This site on Alkaline shock protein 23 poses a problem of mixed chemistry. It is largely helical, with flanking loops, and its greasy valine, isoleucine and methionine side chains lie among small hydroxyl groups and charged glutamates. A binder must cover the nonpolar patches without leaving polar groups buried and unpaired.

Target sequence: MNERIHEGAVGTLRISKEVLVTIAGTAASEVEGVESLAASPVDFKGMLSRRSFPKAVNIALNDDMAEITLHLVLKRGVKIPVISEKVQKAVKESIQSMTAITVSKVNIFVEGIAYEAGEQQA

Starting binder, a nanobody of 116 residues: QVQLVESGGGLVRTGGSLRLSCAASGSISGFKFYKWYRQAPGLQREWIATILTKKIIMYASSVEGRFTGSRENEETVYLYLNNLEPEDTAVYYCEVFLVRTQKSYWGQGTQVTVSS

Predicted complex (target, then binder):
Amino acid sequence: MNERIHEGAVGTLRISKEVLVTIAGTAASEVEGVESLAASPVDFKGMLSRRSFPKAVNIALNDDMAEITLHLVLKRGVKIPVISEKVQKAVKESIQSMTAITVSKVNIFVEGIAYEAGEQQA
Amino acid sequence: QVQLVESGGGLVRTGGSLRLSCAASGSISGFKFYKWYRQAPGLQREWIATILTKKIIMYASSVEGRFTGSRENEETVYLYLNNLEPEDTAVYYCEVFLVRTQKSYWGQGTQVTVSS
């Protein structure tokens, strides 16, 4: 586990990829219309698996700039471009609010759409 | 309406310890991230800790090793202040960030005074 040392106006801040993954994953999962992060099975109790954040969230750090890639499963009935934009905004704003890291890009891959329990596929 | 209340401040001698509490209440749902700040008279507010989860906590270098954050639940976090020095004298503030709404709220602060 590598920490990135960020030097700012007040002291030195160490930011790990674990911190960024947690913020990004949590922010994405809280957007209405997002069913889950895609890298793990959806918890049958409707809760996100904590193991899915590291696989569904990829962070590339360069000189206090972060490029973030997210893999999502969206809820049924949503407009993909609309939800994707909301996720991009929420992730960027959450990381920039919680850390001194600038988010240069948030890439969204929609891996699927959730099926409701009992729903039949023809 | 979201309300955030800090408590646990007081007067303590150099080398002493305090536990600060921050409790959120009101119409709050979903995940929350917490930050602790302090502001000494005549100085700018200084970030000191960010509490993301029970296990993921970040500290400013000025307090690392002496202060410990913890999280009891979604509504309550603590800041343990150890080995206090007079320069730690300040009003300590808690901020809660509601992830779903992207909005922050602050409490009124709690005074910590460290005497020689």

Residues are numbered sequentially along each chain, not by an antibody scheme. Every structure and outcome here comes from computer prediction, with nothing measured in the laboratory. Each design edits the binder and is compared with the baseline, the best design up to that point.

## Design 1: F97L

How does F97L, in CDR3, compare with the starting binder?

Prediction: It underperforms in silico by a wide margin. F97 lies against target S94, S97 and M98, whereas the leucine variant cannot be placed reliably. Leucine is still greasy, so the ring's broad, flat face probably matters.

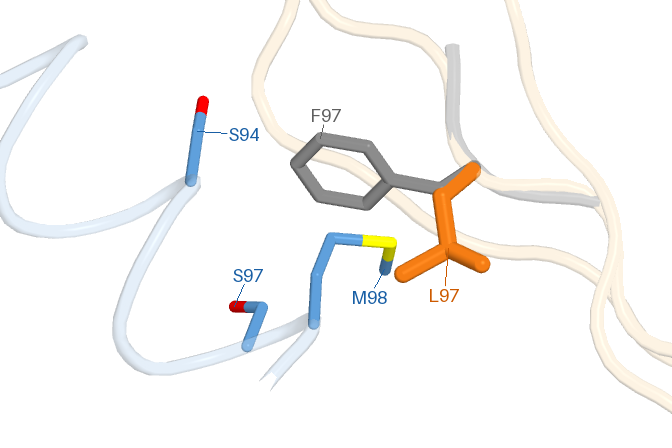
F97L on the earlier pose, with the old side chain gray, the new one orange and target S94, S97 and M98 blue. The close-ups each come from a single predicted structure, whose polar contacts are dashed; only those that persist from model to model count as bonds in the text.

## Design 2: F33S

What follows from F33S in CDR1?

Prediction: The design underperforms in silico. F33 covers target I23, T26 and M98; with serine, the binder's position is uncertain. A small polar group likely leaves this mostly nonpolar patch uncovered.

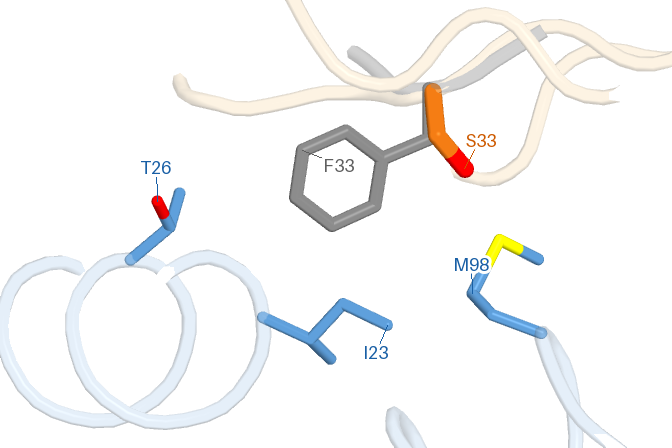
F33S on the earlier pose, near target I23, T26 and M98.

## Design 3: G30F

What does G30F do in CDR1?

Prediction: It underperforms badly in silico. G30 only grazes target E30, and the variant has no dependable placement. Contacts do not explain this, though the loop may need glycine's compactness or backbone freedom.

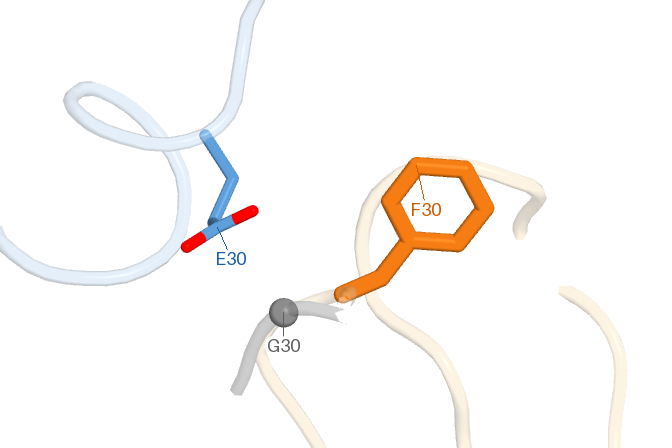
G30F on the earlier pose, beside target E30.

## Design 4: F97T

How does the smaller, polar side chain of F97T fare?

Prediction: In silico, it greatly underperforms the baseline. No trustworthy complex replaces the one in which F97 meets target S94, S97 and M98. Threonine can form hydrogen bonds, but presumably covers too little of that surface.

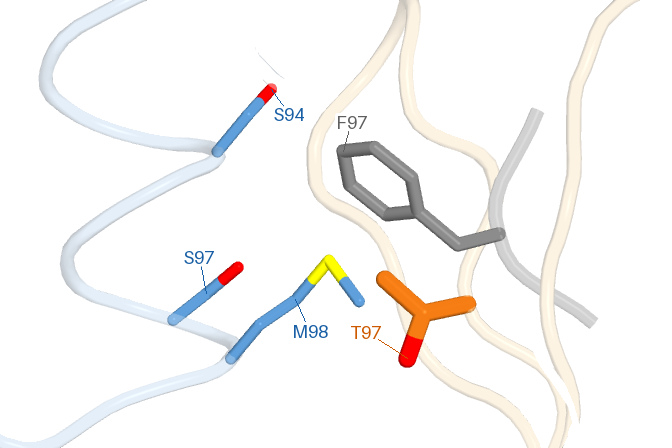
F97T with target S94, S97 and M98.

## Design 5: G30L

What happens with an aliphatic side chain, in G30L?

Prediction: The result is severe underperformance in silico. Glycine's light touch on target E30 gives way to an uncertain arrangement, suggesting that the difficulty extends beyond aromatic rings.

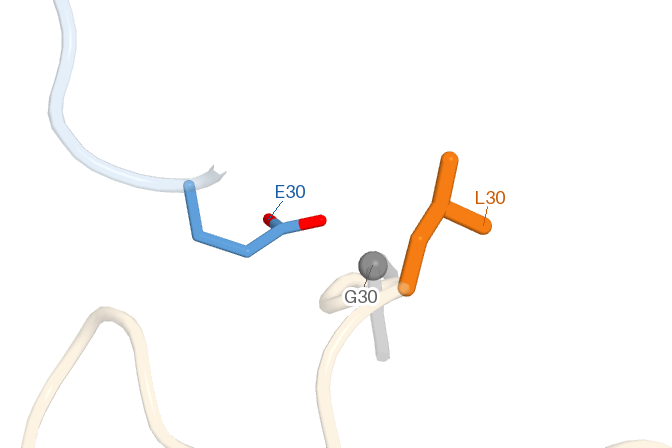
G30L on the earlier pose, next to target E30.

## Design 6: F33Y

What is the effect of adding a hydroxyl through F33Y?

Prediction: This design heavily underperforms in silico. Although tyrosine keeps the ring that contacts target I23, T26 and M98, no reliable complex emerges. The hydroxyl may crowd the site or be buried without a partner. Together with serine, it points to a snug, nonpolar fit.

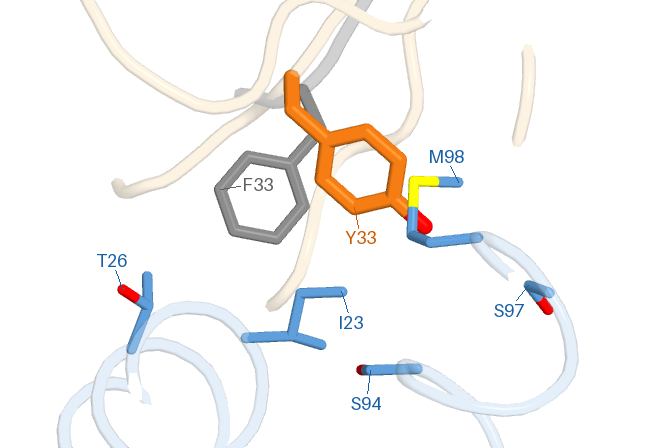
F33Y on the earlier pose, among target I23, T26, S94, S97 and M98.

## Design 7: M58Y

How does M58Y, in CDR2, change the result?

Prediction: It outperforms the baseline in silico and is carried forward. M58 touches target V19; tyrosine keeps that contact and adds a hydrogen bond to the backbone of target M98. A ring with a polar tip plausibly suits this spot, but the binder also shifts, so the gain cannot be pinned on that bond.

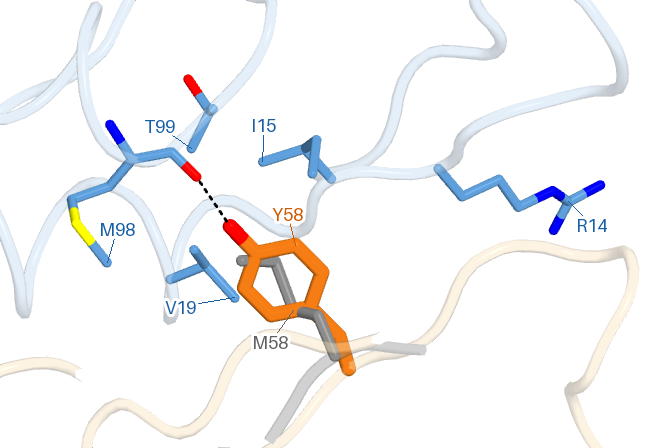
M58Y with target I15, V19, M98 and T99.

## Design 8: F97Y

With M58Y in place, what does F97Y do?

Prediction: The design outperforms in silico, and the baseline becomes M58Y+F97Y. Tyrosine preserves the contacts with target S94, S97 and M98 and adds a hydrogen bond to S94. Binder Q102 gives up its own bond to that serine and gains contact with target E93. The hydroxyl probably helps because it finds a partner while the ring stays seated.

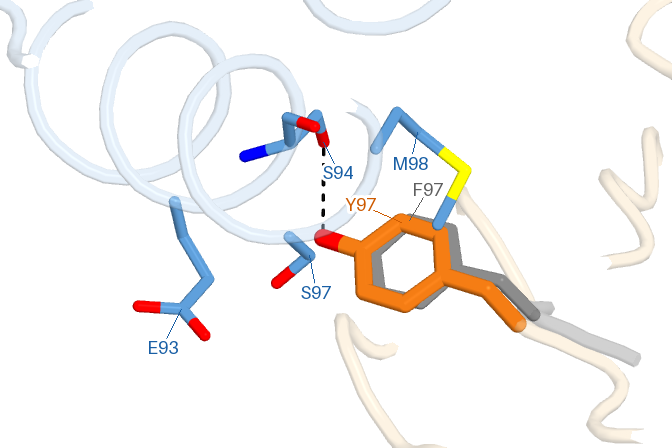
F97Y with target E93, S94, S97 and M98.

## Design 9: Y58L

Where does Y58L stand against this baseline?

Prediction: It underperforms sharply in silico. Y58 now rests against target I15 as well as V19 and still bonds to the M98 backbone; the leucine variant has no secure placement. Short, branched leucine may lack the reach of methionine or tyrosine.

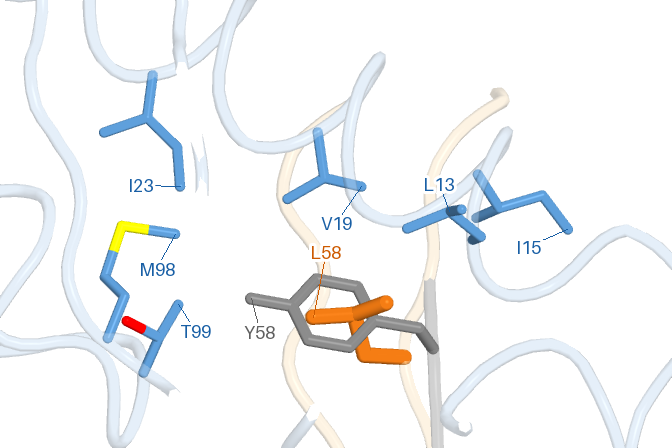
Y58L with target I15, V19 and M98.

## Design 10: K35Q

What comes of K35Q in CDR1?

Prediction: A large drop, as it underperforms in silico. K35 donates a hydrogen bond to the backbone of target S97 and lies along M98. With glutamine the complex is uncertain, perhaps because a shorter, neutral donor cannot serve that backbone as well.

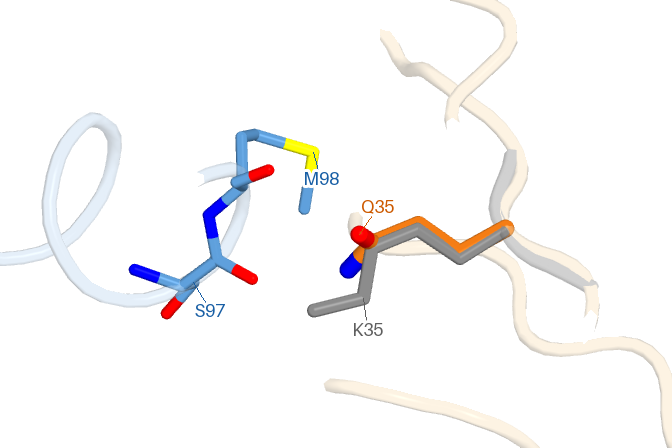
K35Q on the earlier pose, near target S97 and M98.

## Design 11: Y97M

How does a flexible side chain fare, in Y97M?

Prediction: It underperforms in silico, and by a lot. Y97 bonds to target S94 and covers S97 and M98, while the methionine variant cannot be positioned with confidence. The original phenylalanine also lacks a hydroxyl, so losing the ring is the likelier cause.

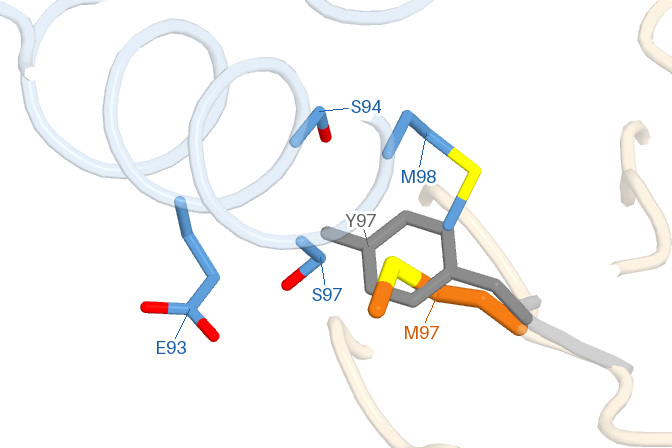
Y97M on the earlier pose, with target E93, S94, S97 and M98.

## Design 12: R100G

What does R100G mean for CDR3?

Prediction: The design strongly underperforms in silico. R100 leans against target E30 and forms a salt bridge with it. Glycine can do neither and may loosen the loop, which could explain why no reliable complex appears.

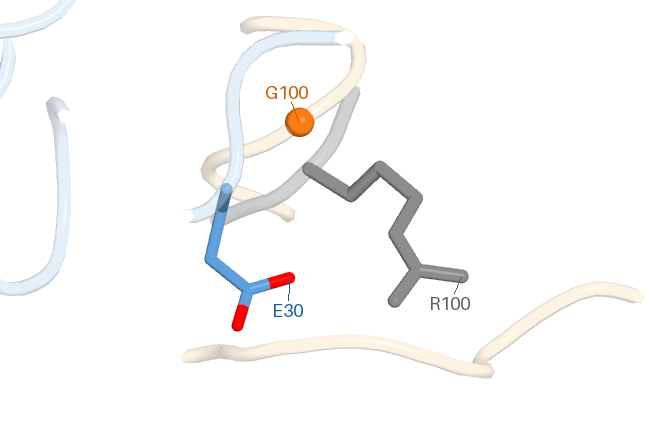
R100G beside target E30.

## Design 13: F31H

How does F31H, in CDR1, compare?

Prediction: It outperforms in silico, making M58Y+F97Y+F31H the baseline. Like phenylalanine, histidine contacts target T26 and E30, and its backbone now forms a hydrogen bond with E30. The smaller, more polar ring may sit more comfortably by the glutamate and let the main chain approach.

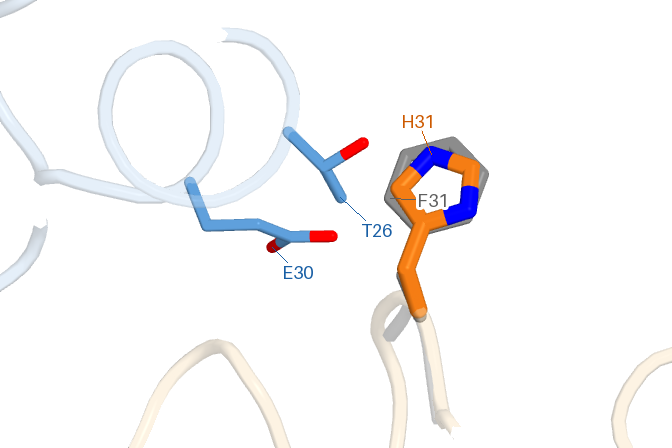
F31H with target T26 and E30.

## Design 14: Y58W

What results from the larger ring of Y58W?

Prediction: In silico, it underperforms by a large margin. Y58 contacts target I15 and V19, with its earlier backbone bond no longer seen in this baseline. Tryptophan touches target L13 and I15 instead, and binder L52 also loses V19. The bulkier ring seems to displace CDR2 from that valine.

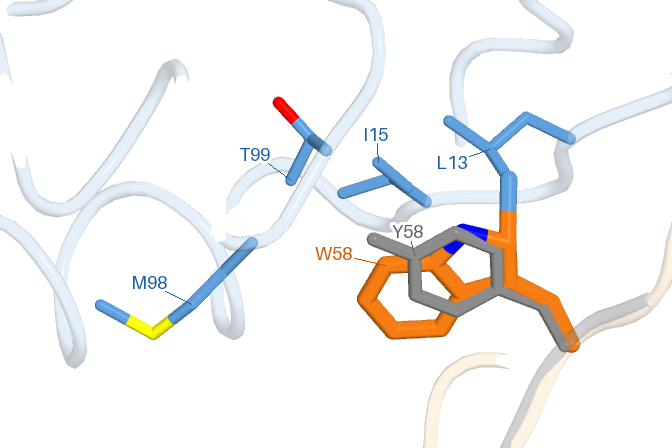
Y58W with target L13, I15, M98 and T99, the old binder laid onto the new pose.

## Design 15: R100I

What happens when R100I introduces a hydrophobic side chain?

Prediction: The variant greatly underperforms in silico, and its placement is unresolved. Isoleucine offers a packing surface but cannot reproduce arginine's salt bridge with target E30, so nonpolar bulk appears to be no substitute.

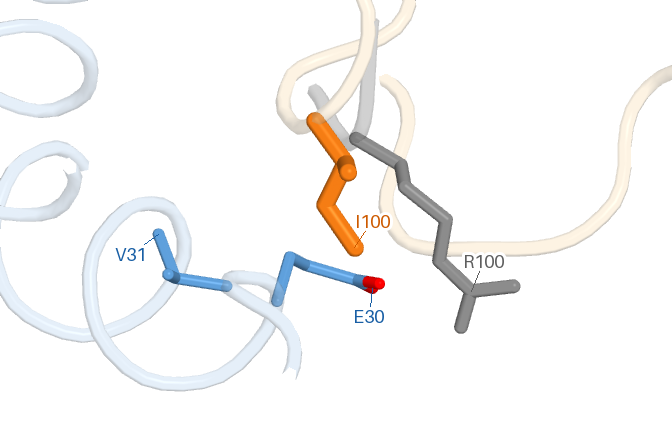
R100I on the earlier pose, near target E30 and V31.

## Design 16: R100K

How does an exchange of positive residues, R100K, turn out?

Prediction: It underperforms steeply in silico. Lysine could in principle pair with target E30, yet no dependable complex forms. Charge alone seems insufficient: arginine's longer reach and flat guanidinium group, which can engage both carboxylate oxygens, may be what counts.

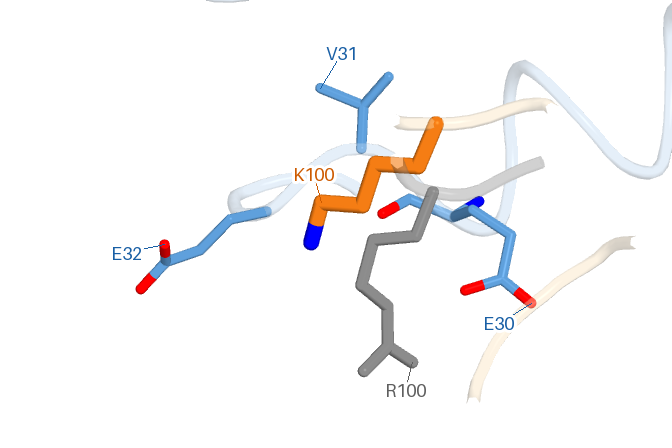
R100K on the earlier pose, with target E30, V31 and E32.

## Design 17: G30N

What about a small polar side chain, in G30N?

Prediction: The design underperforms in silico to a large degree. Glycine's marginal contact with target E30 again gives way to an uncertain complex. Asparagine often tolerates glycine-like backbone angles, so lack of room is a possibility, but the contacts leave the cause open.

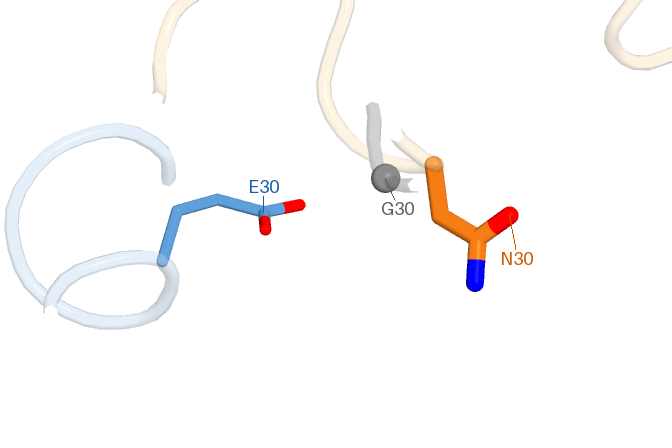
G30N on the earlier pose, beside target E30.

## Design 18: K35V

What does the short, nonpolar side chain of K35V do?

Prediction: It underperforms drastically in silico, with no reliable placement. Valine's side chain cannot bond to the target S97 backbone and offers less length to lay along M98. Taken with glutamine, this suggests a need for lysine's long chain and charged tip.

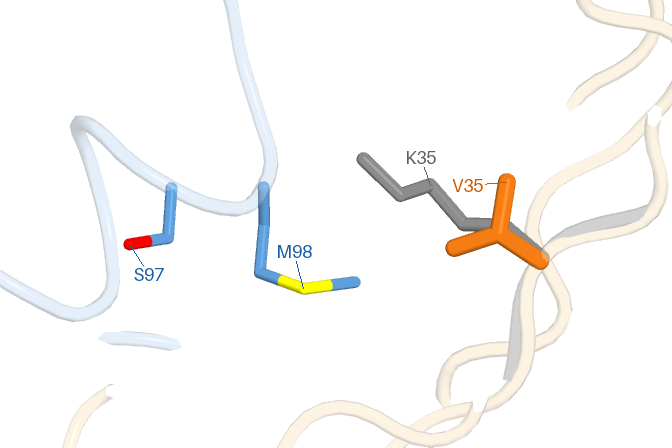
K35V on the earlier pose, near target S97 and M98.

## Design 19: Y97H

How does a different aromatic ring fare, in Y97H?

Prediction: It underperforms the baseline in silico. Histidine retains target M98 but loses tyrosine's contacts with S94 and S97, including the hydrogen bond. Binder Q102 regains its bond to target S94 and leaves A90, binder K35 gains a bond to the target M98 backbone, and binder L52 takes over target T22 from I56. These adjustments apparently do not make up for the smaller ring.

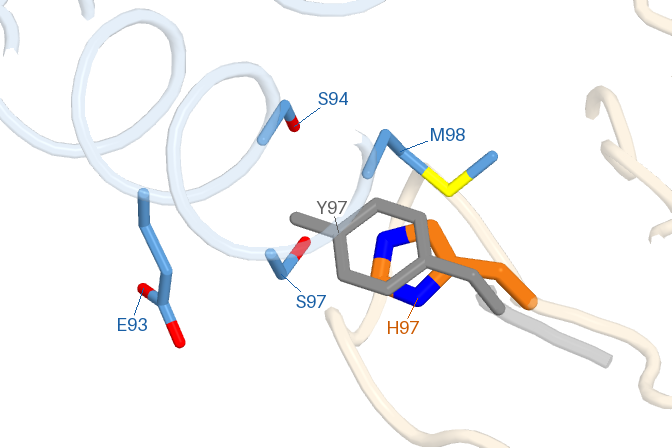
Y97H with target E93, S94, S97 and M98.

## What the target asks of a binder

The best design is M58Y+F97Y+F31H, which far outperforms the starting binder in silico and has a confidently predicted interface.

Its sequence: QVQLVESGGGLVRTGGSLRLSCAASGSISGHKFYKWYRQAPGLQREWIATILTKKIIYYASSVEGRFTGSRENEETVYLYLNNLEPEDTAVYYCEVYLVRTQKSYWGQGTQVTVSS

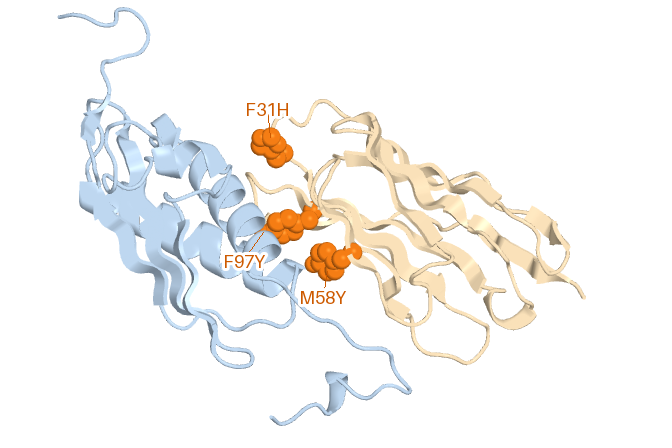
The final complex, with the target pale blue, the binder pale orange and the side chains changed from the start as orange spheres.

Around target M98, the predictions favor six-membered aromatic rings and a long, charged hydrogen-bond donor. Binder position 33 prefers phenylalanine, which also covers target I23 and T26. Position 97 prefers tyrosine, whose hydroxyl pairs with target S94, and position 35 prefers lysine, which reaches the target S97 backbone. The same added hydroxyl thus helps at 97 and hurts at 33.

Near target E30, they favor arginine at binder position 100, histidine at 31 and glycine at 30. Over target I15 and V19, tyrosine does best at binder position 58. Binder W47, L52, I56, V99 and Q102 complete the modelled interface, but are never edited, so their preferences remain untested.

The predictions argue against smaller or nonaromatic residues at binder position 97, serine or tyrosine at 33, leucine or tryptophan at 58, added side chains at 30, and shorter replacements for K35 or R100, even one that keeps the charge.